# Side-chain replacements in a minibinder against a Bacteroidales nucleotidyltransferase domain protein

The target is a polymerase beta nucleotidyltransferase domain-containing protein from Bacteroidales.

Target sequence: MNSILWDKYGLSVANGKRITDILSQFAEVREAILFGSRAKGNYKPGSDVDLAVKGPISKDVLSALLTAFEDSILPYFFDVVIYEHITNKALKEHIDRVGISIYKPFITFS

Starting minibinder sequence: QSAVEQMREIRRQFPNDPKGRRLADNIIEYLKEQGRESEELARIQEEVVERLRREQGGRPFTLEDLRALLRALKEAIRDFMRRAAQ

Backbone model:
């Protein structure tokens, strides 16, 4: 993807890169979408980073991804959901409406 | 004694454990980066490291002890940020 305006979401360019570098360690993650208060622009200091990840992601892979964020120097807590597993219609509609794609490594595979 | 100096001492407990050294180095980098933002945060970080060292009772740190320490540091910064916003 081209440059993301990380500051718009309350994240530094350096921390944005750290987030995408961690995501890139997991081949199962085909796309990551920022949602919630940061995507809407109404985040507060200390707000979580809410991510919806797309791909053939198992529960074990999700757990490993969360551990990677927790072991990193990122000063945030991450709330990560697997998009394909969402059953809450309101949550899925929120992500579809306001979600910002921050990571999509396979942009030419069709 | 600063949080960074305390972490350097803890790091020495992992001479033959590259994973432990890498996580300790991450914690040191975290402390340096966050501590420069506020004197109060630097003091909070010192208190967190001192507390976890006391709870450890002089036993060597394990990898899980390092993870718990980093989590506690992140919780402290989140709490600090939330107080500063009010």
């Amino acid at each position: 993807m081209n440059s993301i305006l990380w500051d718009k979401y309350g994240l530094s360019v350096a921390n944005g890169k750290r987030i995408t570098d961690i995501l890139s360690q997991f081949a199962e993650v085909r796309e990551a979408i920022l949602f919630g208060s940061r995507a809407k622009g109404n985040y507060k200091p200390g707000s979580d980073v809410d991510l919806a990840v797309k791909g053939p992601i198992s529960k074990d892979v999700l757990s490993a991804l969360l551990t990677a964020f927790e072991d990193s120097i990122l000063p945030y807590f991450f709330d990560v959901v697997i998009y394909e597993h969402i059953t809450n219609k309101a949550l899925k509609e929120h992500i579809d409406r306001v979600g910002i794609s921050i990571y999509k490594p396979f942009i030419t595979f069709s | 004694q600063s949080a960074v100096e305390q972490m350097r001492e803890i790091r020495r407990q992992f001479p033959n454990d590259p994973k432990g050294r890498r996580l300790a180095d991450n914690i040191i980098e975290y402390l340096k980066e966050q501590g420069r933002e506020s004197e109060e945060l630097a003091r909070i970080q010192e208190e967190v490291v001192e507390r976890l060292r006391r709870e450890q009772g002089g036993r060597p740190f394990t990898l899980e002890d390092l993870r718990a320490l980093l989590r506690a540091l992140k919780e402290a910064i989140r709490d600090f940020m939330r107080r500063a916003a009010q």

All structures and binding effects described here come from computational prediction rather than measurement.

## 1. E29D, K74N and A85W

Replacing E29, K74 and A85 together (E29D, K74N, A85W) is predicted to diminish binding greatly relative to the starting design, the initial template. In the template, binder K74 on helix 4 hydrogen-bonds to the target backbone at F69, E70, S72 and L74 and lies against F77. Binder E29 and A85 rest on target I73 and P45, respectively. The variant cannot be placed reliably. Asparagine probably lacks the reach and charge to hold that backbone, although any of the replacements could contribute.

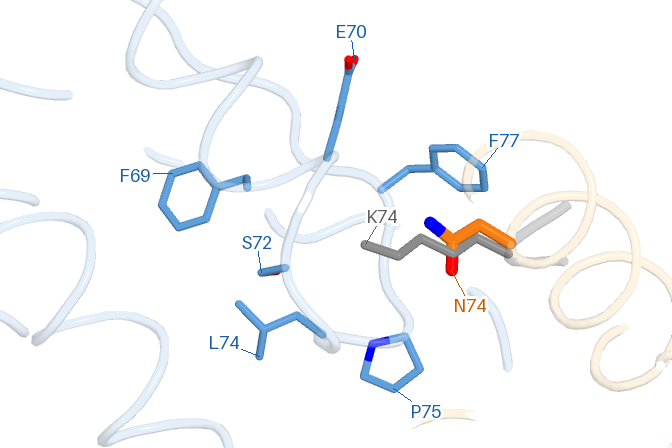
Binder K74N, overlaid on the template pose, with the old side chain gray, the new one orange and target F69, E70, S72, L74, P75 and F77 blue. Dashes in these pictures mark polar contacts in a single prediction; the text counts only contacts that most of the models share.

## 2. L70M and R82K

L70M and R82K, both on helix 4, are predicted to be harmless but bring no gain, so the template stays. Binder L70 sits against target D71, whereas methionine only grazes E70, D71 and S72. Binder position 82 skims target P45 with either side chain. Preserving hydrophobicity at one site and charge at the other may explain the tolerance.

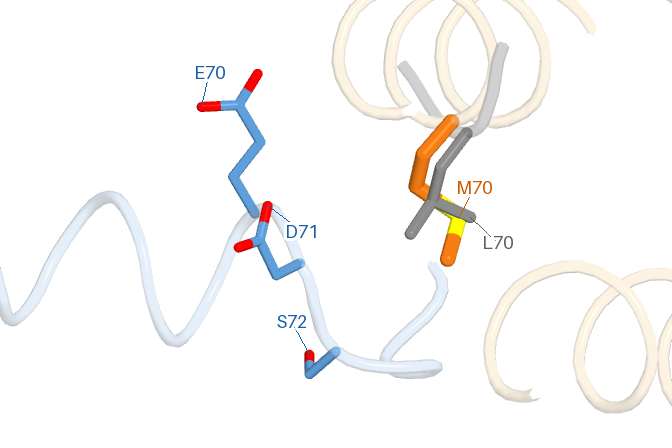
Binder L70M beside target E70, D71 and S72.

## 3. Q34I and R78T

The variant carrying Q34I and R78T comes out far behind in the prediction. In the template, Q34 on helix 2 contacts target P75, while R78 on helix 4 lies along target G46 and F77 and forms a salt bridge with D48. No dependable arrangement emerges for the variant. Short, neutral threonine cannot reproduce that bridge, a plausible cost that is not separable from the effect of Q34I.

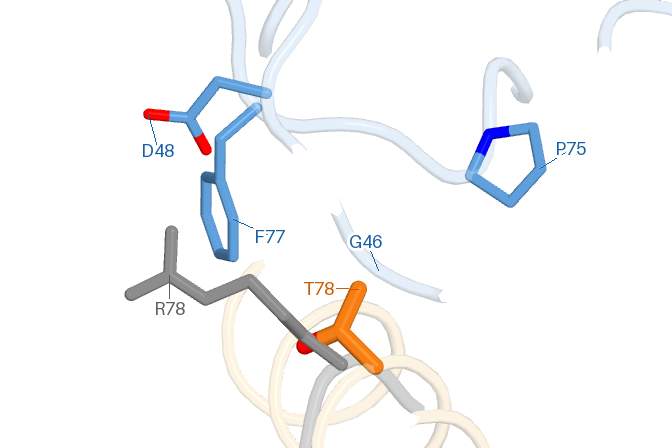
Binder R78T with target G46, D48, P75 and F77.

## 4. E29L, Y30S and R67N

With E29L, Y30S and R67N, the design severely underperforms in silico. Binder E29 and Y30 on helix 2 originally cover target I73, with the tyrosine also reaching P75, and binder R67 on helix 4 pairs with target D71. The new binding geometry is uncertain. Removing a ring from a hydrophobic patch and removing the partner of a carboxylate are both credible causes.

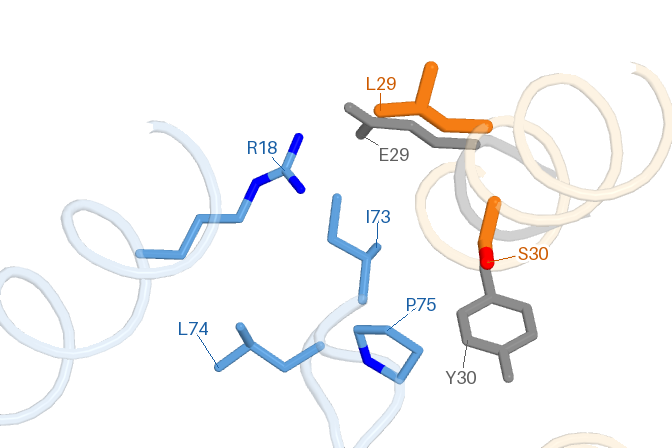
Binder Y30S and E29L, overlaid on the template pose, near target R18, I73, L74 and P75.

## 5. E33R, K74L and M81H

Together, E33R, K74L and M81H are predicted to be very harmful. Template E33 forms a salt bridge with target R18, and M81 leans on target P45 and G46. The variant yields no trustworthy complex, but chemistry suggests liabilities: arginine at binder position 33 would face a like charge, and leucine at 74 has no side-chain donor for the target backbone.

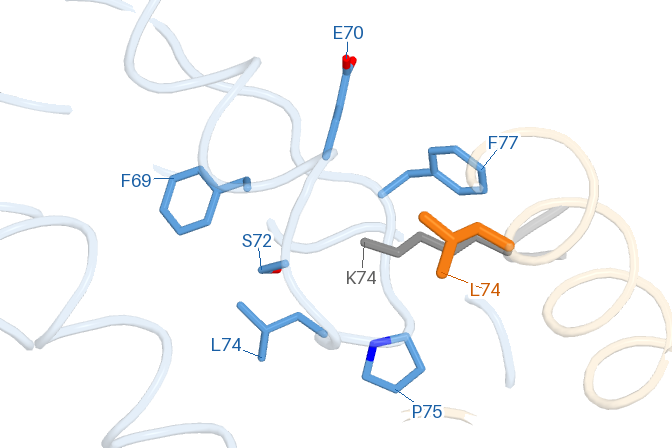
Binder K74L, overlaid on the template pose, among target F69, E70, S72, L74 and F77.

## 6. R78H and M81I

The pair R78H and M81I is predicted to diminish binding sharply. Both original side chains project from helix 4 toward the target loop around G46, and the variant's contacts cannot be assigned with confidence. Histidine, shorter than arginine and mostly neutral, is probably a poor partner for target D48. Branched isoleucine may also fit target P45 less easily than flexible methionine.

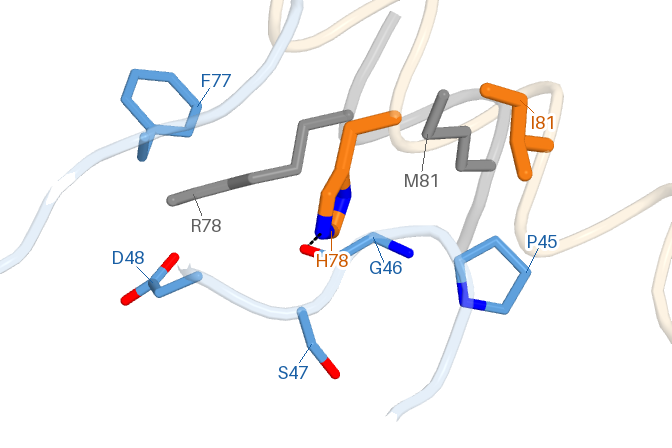
Binder R78H and M81I with target P45, G46, S47, D48 and F77.

## 7. L52F and L70M

The L52F and L70M variant outperforms the template in silico, and both replacements are carried forward in a new template. Binder position 52, on helix 3, has no persistent target contact before or after. M70 again trades packing against target D71 for glancing contact with E70, D71 and S72, so these contacts do not explain the gain. Because L70M gives no benefit alongside R82K in variant 2, F52 may be responsible, perhaps through packing within the binder, but it is not tested alone.

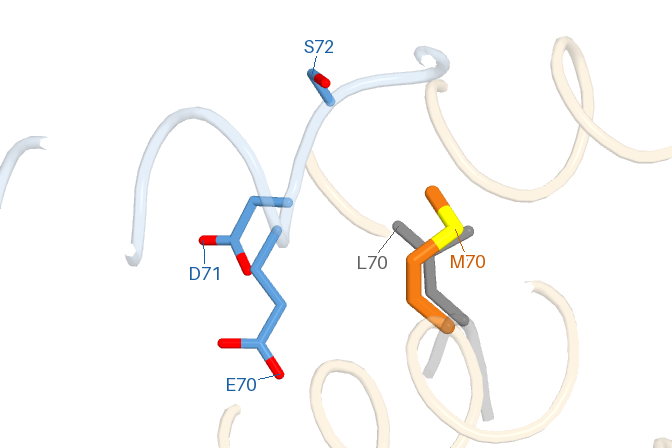
Binder L70M next to target E70, D71 and S72.

## 8. L23F and R78E

Introducing L23F and R78E leaves the design far behind the new template in the prediction. Binder L23, on helix 2, originally abuts target D71, and the variant has no well-defined placement. Glutamate at binder position 78 would confront target D48 with a negative charge, making repulsion a likely factor. Crowding by the larger F23 is also possible.

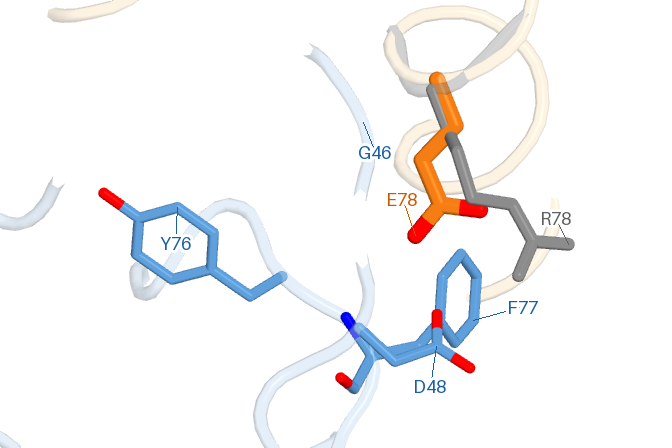
Binder R78E, overlaid on the template pose, near target G46, D48, Y76 and F77.

## 9. E29I, R82K and A84L

E29I, R82K and A84L come out about level with the template in the prediction and are not retained. Binder I29 contacts target I73, as the glutamate does. In this template, R82 hydrogen-bonds to the backbone of target G46, whereas lysine merely brushes P45 and G46. Binder position 84 makes no lasting contact either way. The hydrogen bond seems dispensable, unless another replacement offsets its loss.

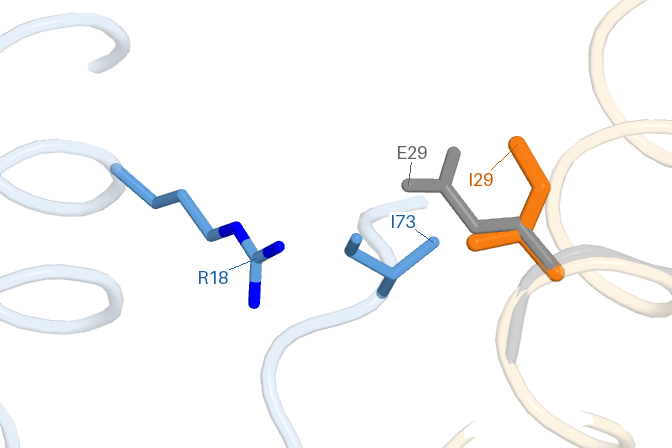
Binder E29I beside target R18 and I73.

## 10. L23D, N26R and K74S

Combining L23D, N26R and K74S is predicted to be severely harmful. Template N26, on helix 2, hydrogen-bonds to the backbone of target D71 and touches I73. The variant's orientation is unresolved, and each replacement is suspect. Binder D23 would bring an acid next to target D71, R26 may be too long to keep the hydrogen bond, and S74 is probably too short to reach the backbone that lysine engages.

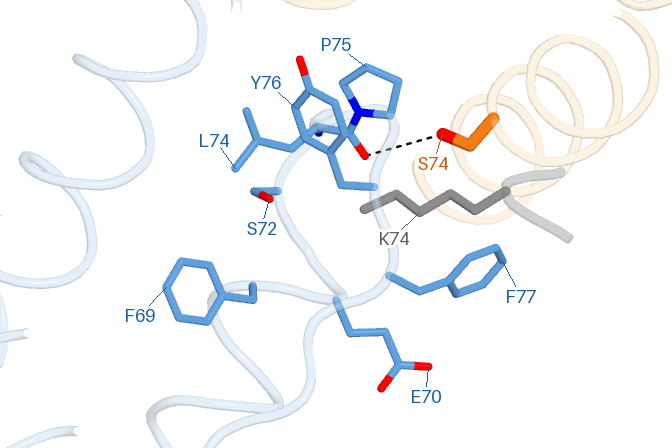
Binder K74S with target F69, E70, S72, L74 and F77.

## 11. R71Q and E75D

The helix 4 replacements R71Q and E75D underperform by a wide margin in silico. In the current template, binder R71 forms a salt bridge with target E70, and binder E75 lies against target F77. No reliable interface is obtained for the variant. Glutamine gives up the charge and aspartate offers the ring less aliphatic surface, so the two modest changes may compound each other.

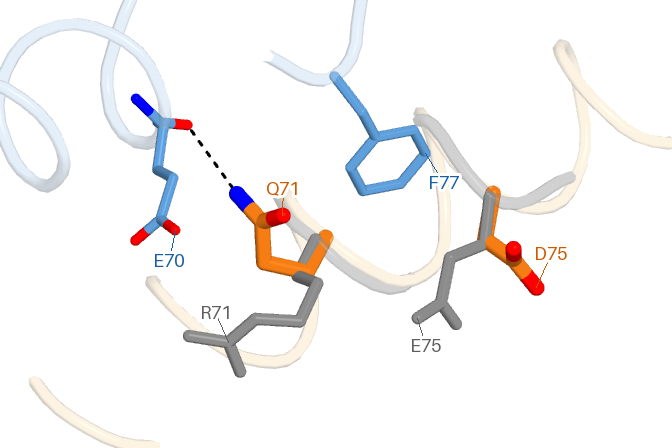
Binder R71Q and E75D with target E70 and F77.

## 12. E33Y, K74R and E75S

E33Y, K74R and E75S are jointly predicted to diminish binding greatly. They alter the binder residues that meet target R18, the backbone around S72, and F77, and the resulting complex is too uncertain to interpret. Arginine preserves the charge at binder position 74, but its broad guanidinium group may not fit where lysine's compact ammonium does. The lost acid at 33 or the smaller side chain at 75 could also be responsible.

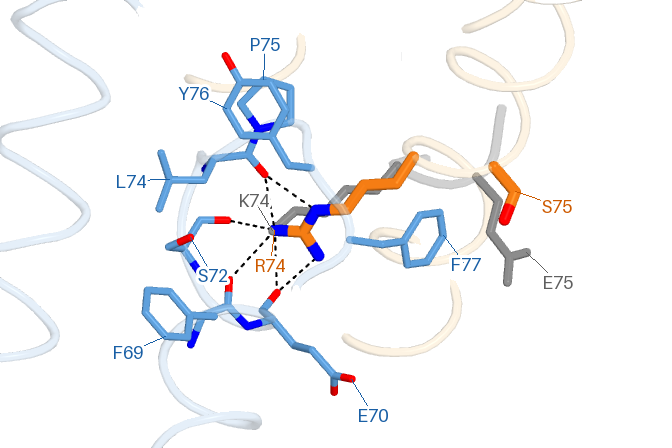
Binder K74R and E75S near target F69, E70, S72, L74 and F77.

## 13. E29I, Y30F and R82K

E29I, Y30F and R82K are predicted to boost binding, and all three pass into the template. Binder I29 keeps the contact with target I73, and F30 covers I73 and P75 as the tyrosine does. Binder K82 gives up the hydrogen bond to target G46 and only skims P45. The salt bridge from binder R71 to target E70 also disappears.

Variant 9 shares E29I and R82K but carries A84L instead of Y30F, which points to Y30F as the likely helpful change in this setting. A ring without a hydroxyl may better suit the nonpolar surface of target I73 and P75, since burying an unpaired polar group is costly.

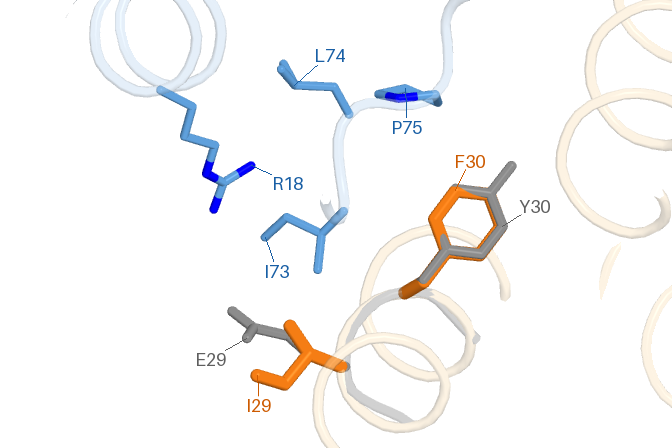
Binder Y30F and E29I with target R18, I73, L74 and P75.

## 14. Q1M, E37G and Q56N

Predicted binding is essentially unchanged by Q1M, E37G and Q56N, and the template is kept. These binder positions lie at the N-terminus, on helix 2 and on helix 3, respectively. None engages the target consistently before or after replacement, which probably accounts for the neutral result.

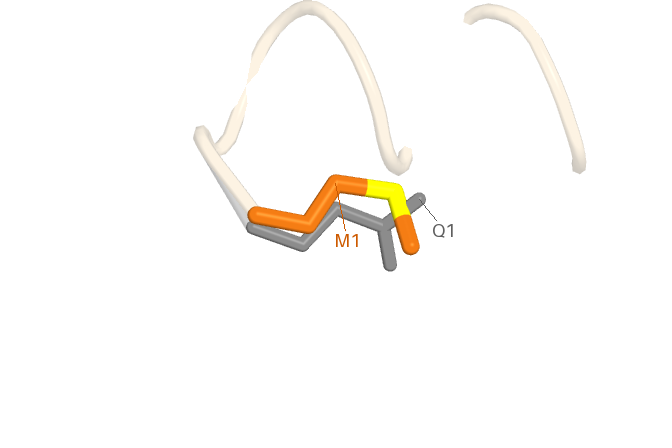
Binder Q1M, with no target residue close enough to be drawn.

## 15. M70T, M81W and A85L

The variant with M70T, M81W and A85L falls far behind in the prediction. Binder W81 and L85 still rest on target P45, while T70 grazes target E70 and S72 but no longer D71. Such small contact changes do not explain so large a loss. Extra bulk near the proline may be awkward, or threonine, a weaker helix former than methionine, may destabilize helix 4.

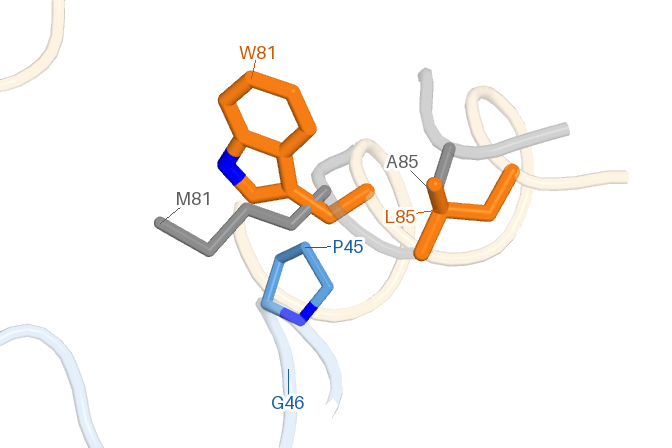
Binder M81W and A85L beside target P45 and G46.

## 16. Q56L, E75I and A84L

As a set, Q56L, E75I and A84L are predicted to be harmless, though they do not displace the template. Binder I75 maintains the packing against target F77, suggesting that this contact needs no charge, and positions 56 and 84 remain without stable target contacts. Elsewhere, binder R71 regains its salt bridge with target E70 as binder R78 loses its bridge with target D48. These shifts may cancel.

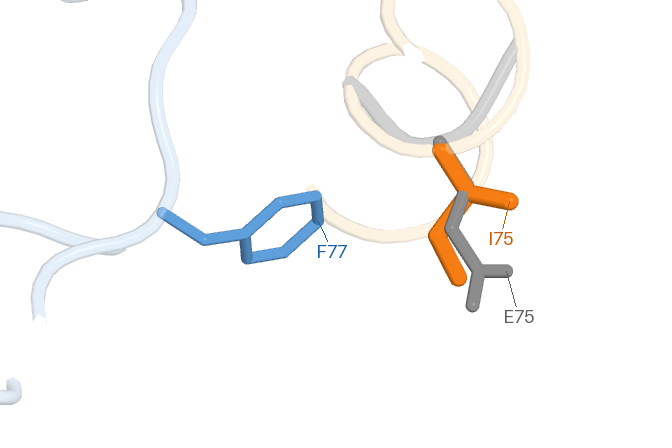
Binder E75I beside target F77.

## 17. Q34D and M70S

Q34D with M70S underperforms heavily in silico. Template Q34 lies against target P75, while M70 only brushes target E70, D71 and S72. The variant settles into no convincing binding mode. Aspartate would put a shorter, charged group by the proline, and serine may deprive the binder of hydrophobic packing. Variant 15 also has a small polar residue at position 70, but neither variant isolates its effect.

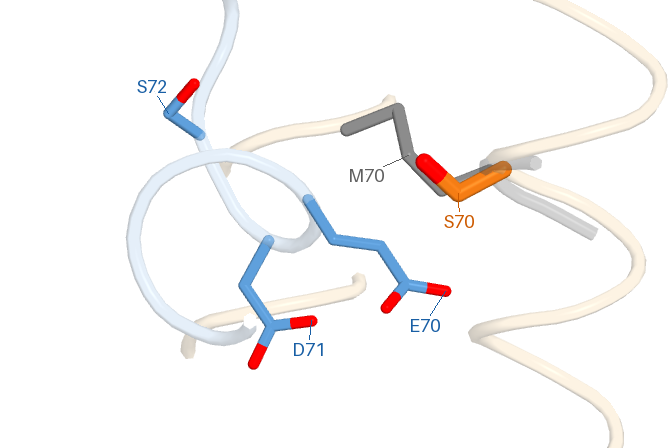
Binder M70S with target E70, D71 and S72.

## 18. E75D and A85L

E75D and A85L are predicted to diminish binding and are not adopted. Binder D75 still meets target F77, and L85 still meets target P45, so the contacts leave the loss unexplained. Each replacement also occurs in a variant that fares much worse than its template (11 and 15). Aspartate's short reach and low helix propensity, or leucine's bulk, could be the cause.

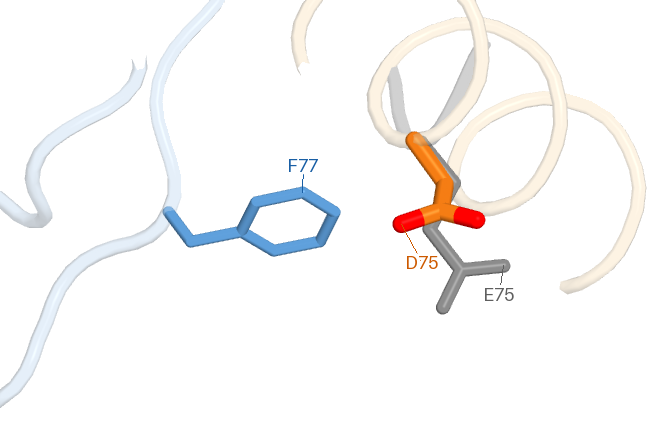
Binder E75D beside target F77.

## Final design and interface preferences

Variant 13 is the best design overall. It carries E29I, Y30F, L52F, L70M and R82K, comes out far ahead of the starting design in the prediction, and has a confidently modelled interface.

Final minibinder sequence: QSAVEQMREIRRQFPNDPKGRRLADNIIIFLKEQGRESEELARIQEEVVERFRREQGGRPFTLEDLRALMRALKEAIRDFMKRAAQ

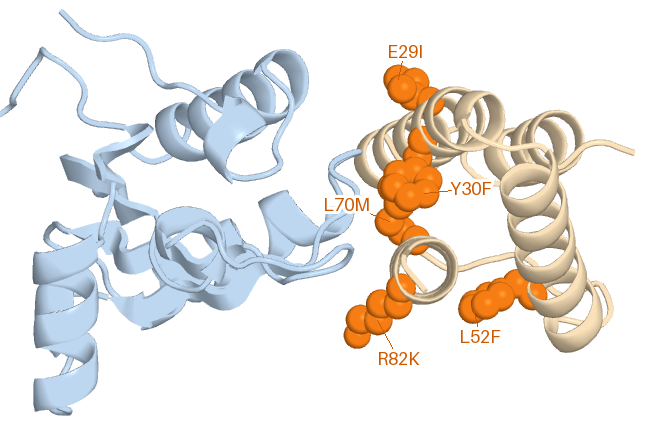
The final complex, with the target pale blue, the binder pale orange and side chains that differ from the start shown as orange spheres.

The predictions favor a binder whose helices 2 and 4 cover the target segment from F69 to F77 and the loop from P45 to D48. Because every variant combines replacements, preferences at single positions are inferences. On helix 4, the clearest are lysine at 74, to hydrogen-bond to the target backbone, and arginine at 78, to lie along target G46 and F77 within reach of D48. Every variant that alters either falls far behind. Binder R67 supplies a positive partner for target D71, position 75 accepts glutamate or isoleucine against target F77, and M81 and A85 suit target P45.

On helix 2, the predictions favor nonpolar I29 and F30 over target I73 and P75, flanked by L23 and N26 at target D71, Q34 at target P75, and acidic E33 opposite target R18. They also favor F52 together with M70, although neither makes substantial target contact.

The predictions argue against replacing binder K74 or R78, reversing the charge at 33, removing the charge at 67, and dropping the ring at 30. They also disfavor combinations with aspartate at 23, 29, 34 or 75, small polar residues at 70, ring-bearing or branched residues at 81, and bulky residues at 85.